Engineer: Which surface of the target does this nanobody cover? The target is a GCN5-related N-acetyltransferase from Enterobacterales.

Target sequence: MTALTLADHLWQRDDFIISTERQRLDVDWIHYQLAERSYWAKGQPRAKTERAIAGSLPFGLYQQNQQIGFARLITDYTRFGWLCDVIIDENWRGHGLGSWLATCVRAHPELLTVHRWMLSTNDAHQLYQRLGWRVVQDPHKLMEFPLS

Starting binder: QVQLQESGGGLVQAGGSLRLSCAASGHTSSIQGVGWFRQAPGKEREFVGAINLRDGITSYADSVKDRFTISRDNAKNTVYLEMNNLKPEDTAVYYCAALVIRILGPGDYDPKYYWGQGTQVTVSS

Modelled complex:
């Protein structure tokens, strides 16, 4: 079943699609959103955006072939998934698209064995809580290496 | 432990429709997802679409977008592939596969895949 782990997946709702196909990604749009419009990646160089996409499983959200959303998952497809860089175009917020994107990431058939899902957010707690995410209940089980 | 049987293949003219069935037996409550795959002569097996049985969410290869639909009937332990607007390039043996996840311990999950025998779909021009 090796072909399943290499296949791209597409989800549809009305005239919207979500796709893992890397060639469909509008990297110019993704980079603009991260470097110019995000609080967590402001000012990052284009090369960092490209390397981050290459090192993760990307999900593009499109309306009629225009990219209007993005997410990426850092994962080994077996145990762990870190959901990050979740973005919906500002003109499309409030339409349930962010919830749908996060739901499709969790529903990806090649990620069914992943049992530890994590993310970090400053301002979207209610969105993720409605989808079943929760604040970590045992933070003492997590260690970090402080970089100064 | 899980057996799958595809049915519903056959000969159809281009533009026509077929519905394939993937009937599961054995330990069917353990199935987490079902995928459809196809293999044309001389080509590698390729992904067609899948359904996540936890929530019913379906996903597809781009090549079958808007033409194929996956659905399920839980009472019959059956997943369907409805194929519309068929093209000669859809000609292949179609297989279904079930993903079963064994829990070996906390954080230790073992995926097992079970395959059907395949059903031939031939689309004439």

Analyst: It covers the target's N-terminal loop and strand, a helix bearing Arg106 and Ala107, and the loop from Pro109 to His115. All structures and outcomes here are computed predictions, not measurements. Numbering runs sequentially along each chain, with no antibody scheme.

Engineer: In CDR3, Gly107's backbone hydrogen-bonds to target Arg79, Asp108 forms a salt bridge with that arginine, and Tyr109 lies against target His115. Would G107D, D108G and Y109P give me a better binder?

Analyst: No, a far worse one is predicted, with no reliable placement. Losing a salt bridge and an aromatic contact together may be responsible.

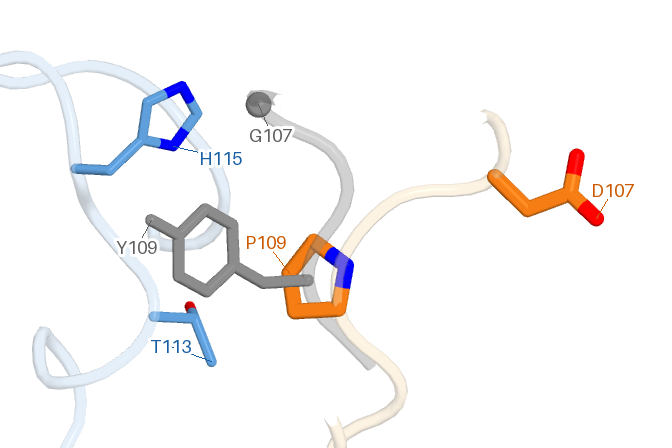
Y109P and G107D overlaid on the earlier pose near target Thr113 and His115, with old side chains gray, new ones orange and target residues blue. Dashes in these pictures mark polar contacts in a single prediction; the description keeps to bonds found in a majority of the models.

Engineer: Asp55 in CDR2 grazes target Ala107, Ile101 in CDR3 contacts target Leu112 and Thr113, and Gly107 bonds to target Arg79. Do D55F, I101V and G107D favour binding?

Analyst: They are predicted to, making this candidate the current lead. Phe55 rests on target Arg106 and Ala107, Val101 keeps target Thr113, and Asp107 engages target His115 and Arg116, though Asp108 loses its salt bridge. The ring plausibly covers exposed helix surface, but no substitution is isolated.

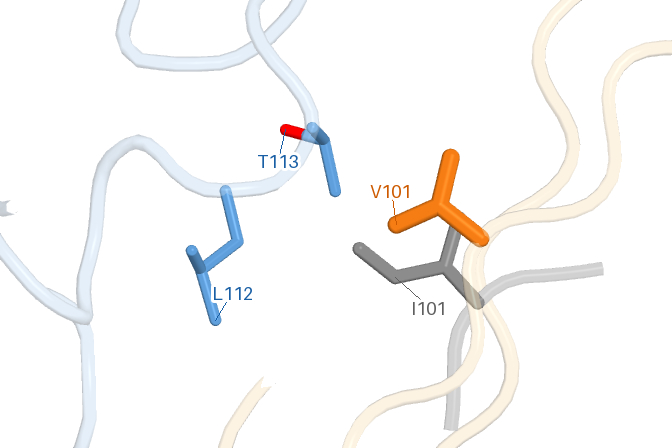
I101V beside target Leu112 and Thr113.

Engineer: Phe55 now sits on that helix, while CDR3's Tyr113 brushes target Leu4. How do F55Y and Y113D affect affinity?

Analyst: Predicted affinity falls sharply, and the docking becomes uncertain. Either the added hydroxyl or the charge may be poorly accommodated near nonpolar surface.

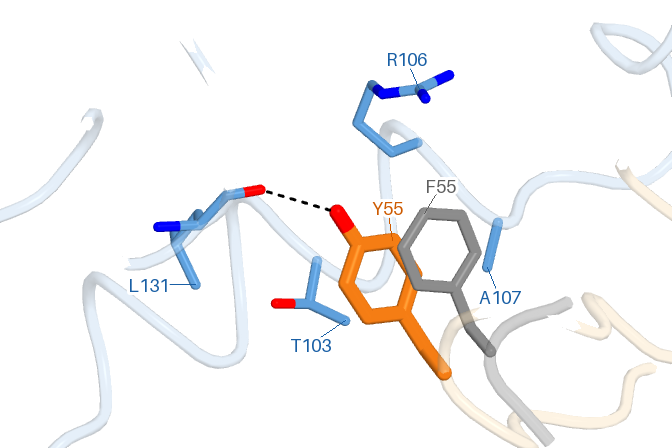
F55Y near target Thr103, Arg106, Ala107 and Leu131.

Engineer: In CDR2, Arg54 is near the like charge of target Arg106, and Thr58 skims target Leu10 and Trp11. Is R54K with T58I better, worse or a tie?

Analyst: Worse, as modelled. Lysine keeps the charge and isoleucine remains peripheral. Binder Asp66 and Asp107 lose hydrogen bonds to target Gln12 and His115 respectively, perhaps outweighing new packing elsewhere.

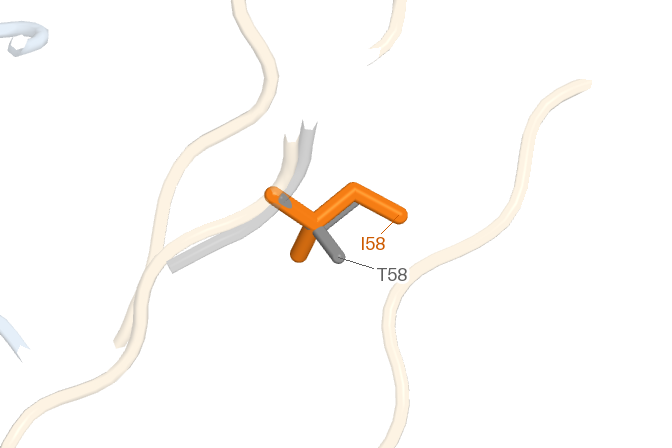
T58I, with no target residue close enough to draw.

Engineer: Thr58 hardly meets the target's strand. Does T58A exceed, retain or fall short of the current lead's binding?

Analyst: It exceeds it in the prediction and becomes the current lead. Alanine is just as peripheral, so contacts don't explain the gain.

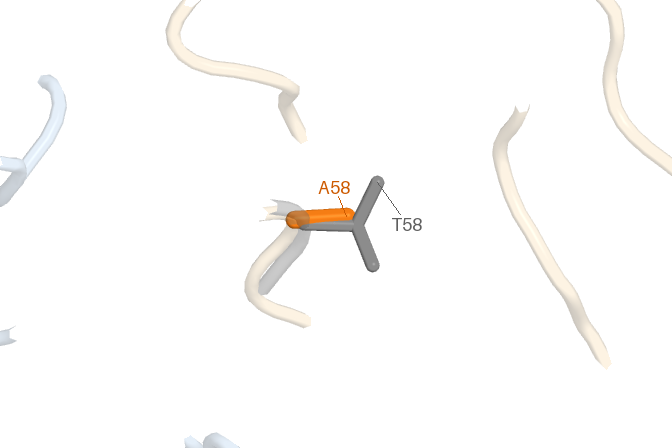
T58A, with no target residue within drawing range.

Engineer: Gly33 in CDR1 grazes target Leu112, and Leu99 in CDR3 presses against it. Would ordering G33A with L99V give me a better binder?

Analyst: Yes, a better one is expected, and both carry forward. Ala33 stays marginal, while Val99 touches target Leu4 and Leu112. Binder Tyr109 gains target Thr113, and binder Tyr113 gains target Ala3. The pair may let the nonpolar surfaces settle together.

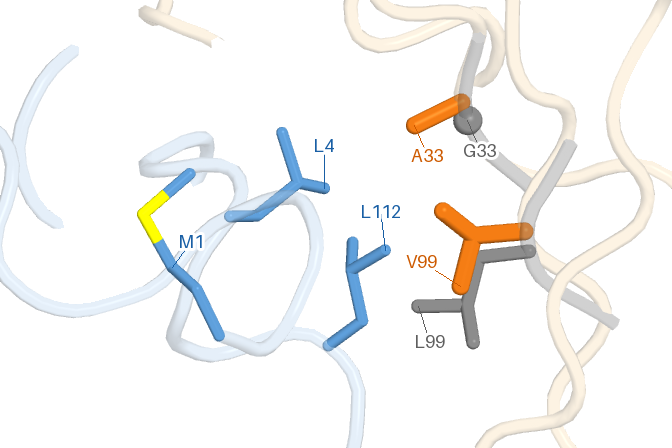
L99V and G33A near target Met1, Leu4 and Leu112.

Engineer: Val101 now contacts target Leu112 and Thr113. Does restoring isoleucine with V101I favour binding or disfavour it?

Analyst: Neither, the prediction suggests, so valine stays. Isoleucine touches the same pair, and either branched hydrophobe seems sufficient.

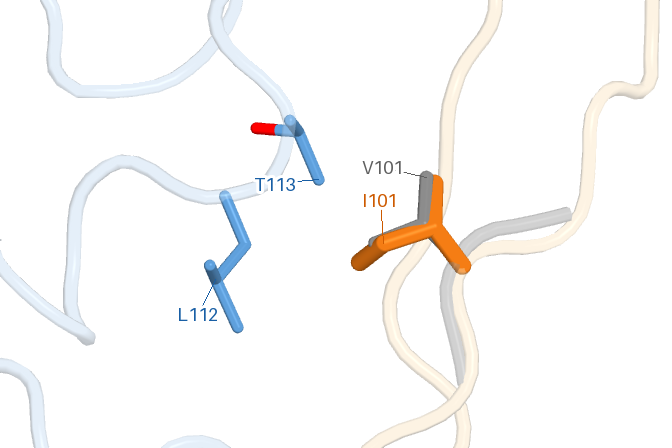
V101I beside target Leu112 and Thr113.

Engineer: Phe55 covers the helix, CDR2's Ser59 hydrogen-bonds to target His9 beside Trp11, and CDR3's Pro111 contacts target Thr113. What do F55I, S59W and P111A do to affinity?

Analyst: Computed affinity drops steeply, with no dependable binding arrangement. Tryptophan could crowd serine's tight site, though the other substitutions may contribute.

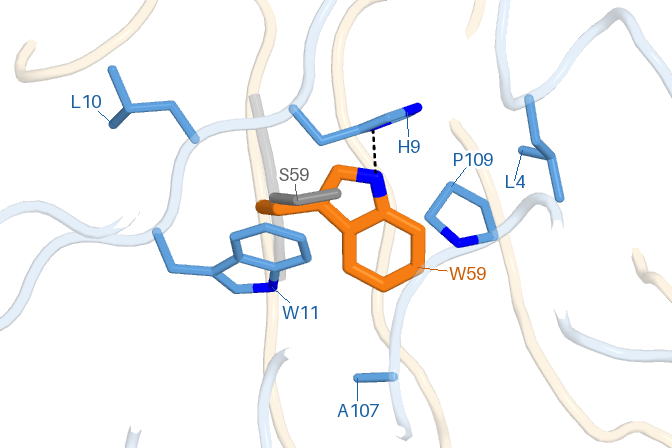
S59W among target Leu4, His9, Leu10, Trp11, Ala107 and Pro109.

Engineer: Gln32 in CDR1 only brushes target Leu112. How would you tag Q32Y?

Analyst: Worse, by prediction. Tyr32 gains packing against that leucine, but binder Val101 loses target Thr113 and binder Tyr113 loses target Leu4. The bulk may unseat CDR3.

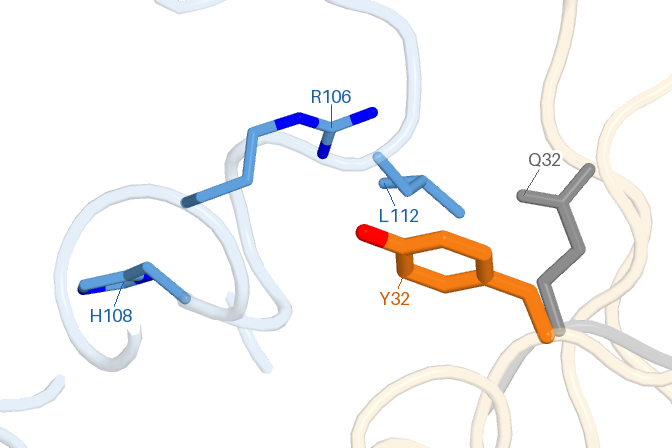
Q32Y near target Arg106, His108 and Leu112.

Engineer: Phe55 meets the helix, Pro111 meets target Thr113, and binder Tyr113 meets target Ala3 and Leu4. Do F55L, P111L and Y113F retain the current lead's binding?

Analyst: They fall far short in the model. Both leucines keep their partners and Phe113 keeps only target Leu4, but the binder shifts. Proline's rigidity or the original rings may help hold its orientation.

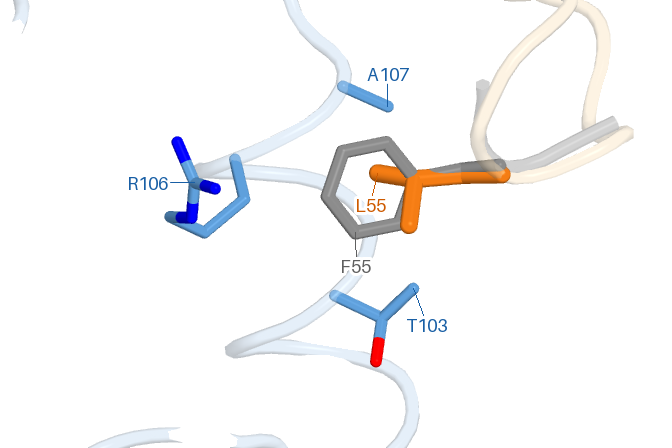
F55L near target Thr103, Arg106 and Ala107.

Engineer: Ser59 bonds to target His9 and nestles against Trp11. Would S59G give me a better binder?

Analyst: No, a worse one is predicted. Glycine loses the bond and packing, only skimming target Leu10 and Trp11. Serine probably suits this spot by being both small and polar.

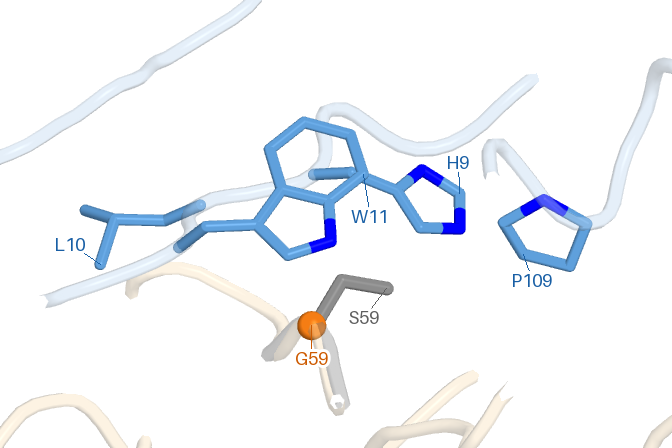
S59G near target His9, Leu10, Trp11 and Pro109.

Engineer: CDR2's Ile57 contacts target Trp11 and Thr103, and Tyr109 contacts target Thr113 and His115. Do I57F and Y109H favour binding?

Analyst: They strongly disfavour it in the prediction, leaving no trustworthy pose. Phenylalanine may be too bulky, or histidine may cover the target's loop poorly.

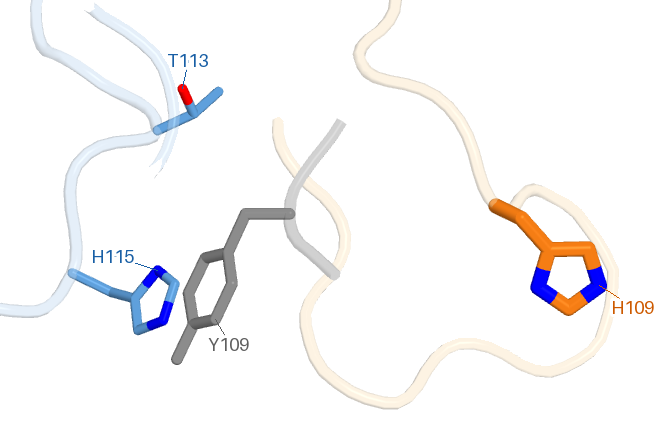
Y109H overlaid on the earlier pose near target Thr113 and His115.

Engineer: Arg54 neighbours target Arg106, Val99 touches target Leu4 and Leu112, and CDR3's Asp110 grazes target Thr113. How do R54K, V99I and D110E affect affinity?

Analyst: There is no discernible predicted effect, so none is kept. Lys54 and Glu110 behave like their predecessors, and Ile99 keeps only target Leu112. The chemistry probably changes too little to matter.

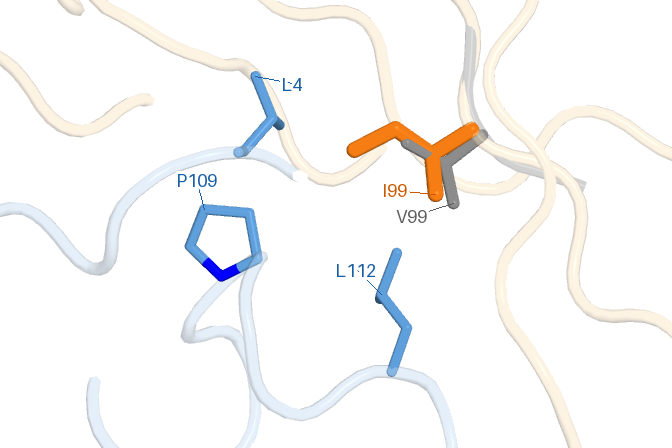
V99I near target Leu4, Pro109 and Leu112.

Engineer: Asp107 hydrogen-bonds to target His115 and, through its backbone, to target Arg79. Is D107G better, worse or a tie?

Analyst: A predicted tie, and aspartate stays. Glycine loses both bonds, so they appear dispensable. With isoleucine at 101 also tying, D55F is the likeliest source of the earlier three-substitution gain.

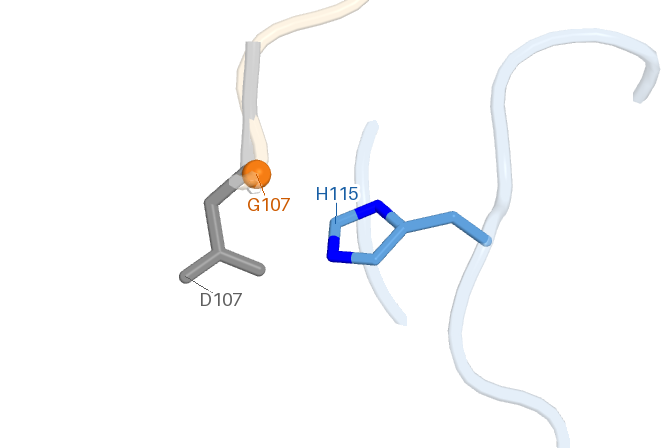
D107G beside target His115.

Engineer: Ile57 spans target Trp11 and Thr103, Ala58 skims the strand, and Asp107 makes those two bonds. How does the candidate with I57V, A58T and D107G compare?

Analyst: It falls short of the current lead's predicted binding. Val57 loses target Thr103, Thr58 stays peripheral, and Gly107 loses its bonds. Since D107G alone ties, I suspect the shorter valine or the reversal of T58A.

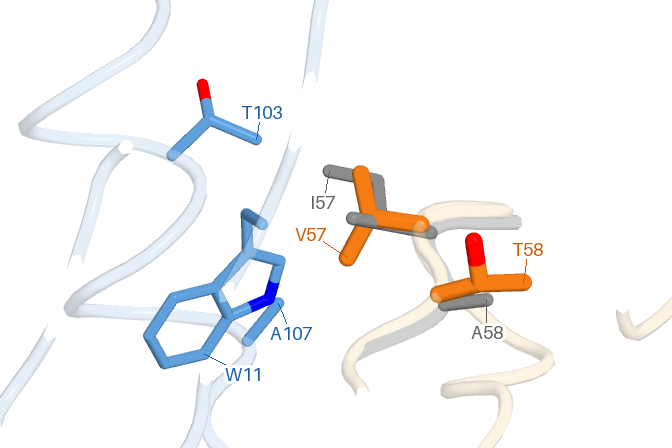
I57V and A58T near target Trp11, Thr103 and Ala107.

Engineer: Arg54 still sits near target Arg106's positive charge. Would R54G give me a better binder?

Analyst: No, an equivalent one is expected, so arginine remains. Glycine makes no lasting contact, suggesting that the like charges cost little.

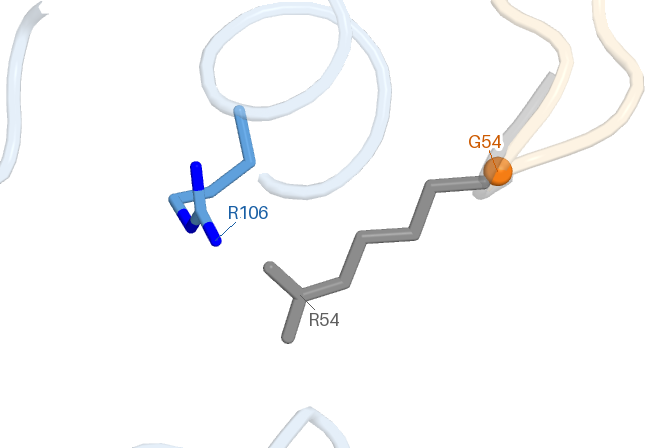
R54G beside target Arg106.

Engineer: Asn52 in CDR2 rests on target Ala107 and hydrogen-bonds to its backbone. Does N52D favour binding or disfavour it?

Analyst: It is predicted to disfavour it. Asp52 keeps the packing but loses the bond, probably because a carboxylate cannot donate to a backbone carbonyl. Binder Phe37 and Tyr113 also lose target Leu4, despite gains elsewhere.

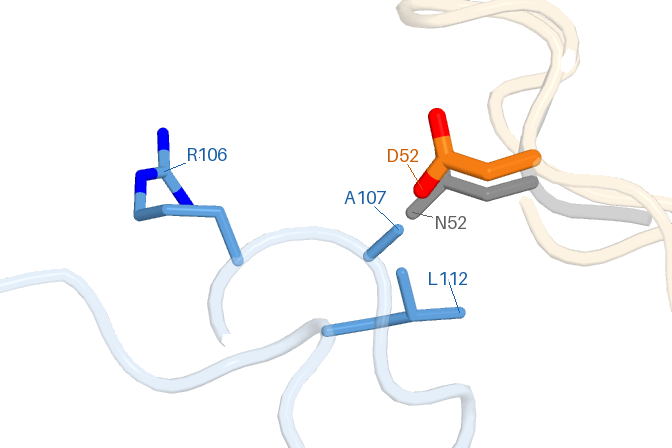
N52D near target Arg106, Ala107 and Leu112.

Engineer: Val101 contacts target Leu112 and Thr113, Asp110 grazes that threonine, and binder Tyr113 covers target Ala3 and Leu4. What do V101E, D110T and Y113L do to affinity?

Analyst: Modelled affinity decreases. Glu101 and Thr110 make no persistent contact, and Leu113 meets target Met1 instead. Charge probably suits the nonpolar patch poorly, though losing the ring could also matter.

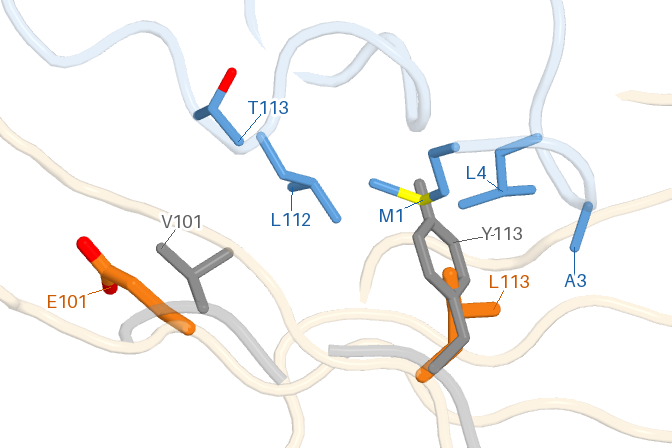
Y113L and V101E near target Met1, Ala3, Leu4, Leu112 and Thr113.

Engineer: Which design is best overall?

Analyst: The one carrying G33A, D55F, T58A, L99V, I101V and G107D. It is predicted to bind far better than the start, with a confidently modelled interface.

Final binder: QVQLQESGGGLVQAGGSLRLSCAASGHTSSIQAVGWFRQAPGKEREFVGAINLRFGIASYADSVKDRFTISRDNAKNTVYLEMNNLKPEDTAVYYCAAVVVRILGPDDYDPKYYWGQGTQVTVSS

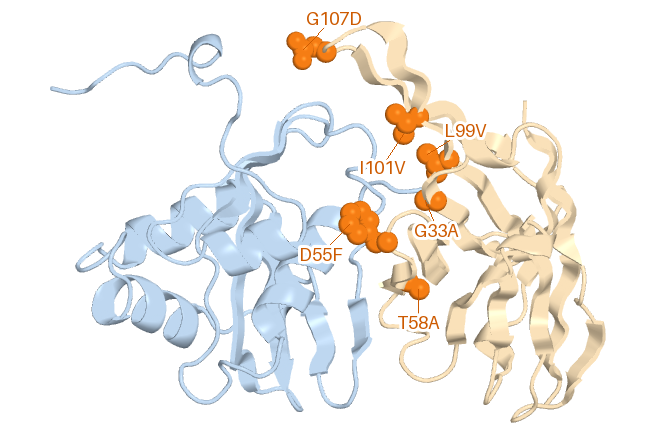
The final complex, with the target pale blue, the binder pale orange and substituted side chains as orange spheres.

Engineer: What does this target want from a binder?

Analyst: In CDR2, the predictions favour a hydrogen-bond donor at 52, a small polar residue at 59 and alanine at 58, probably with Phe55 and Ile57 covering the helix. CDR3 appears to need branched hydrophobes at 99 and 101 against target Leu112. Tyr109, Pro111 and Tyr113 look worth keeping, although none is tested alone. Positions 54 and 107 are tolerant.

The framework, never varied, also contributes. Binder Phe37 and Phe47 cover target Leu4, Tyr60 pairs backbones with target Leu10, Asp62 forms a salt bridge with target Arg24, and Asp66 bonds to target Gln12.

The predictions argue against bulk at 32, aspartate at 52 and glycine at 59 and, less certainly, against large rings at 57 or 59 and acidic residues at 101 or 113.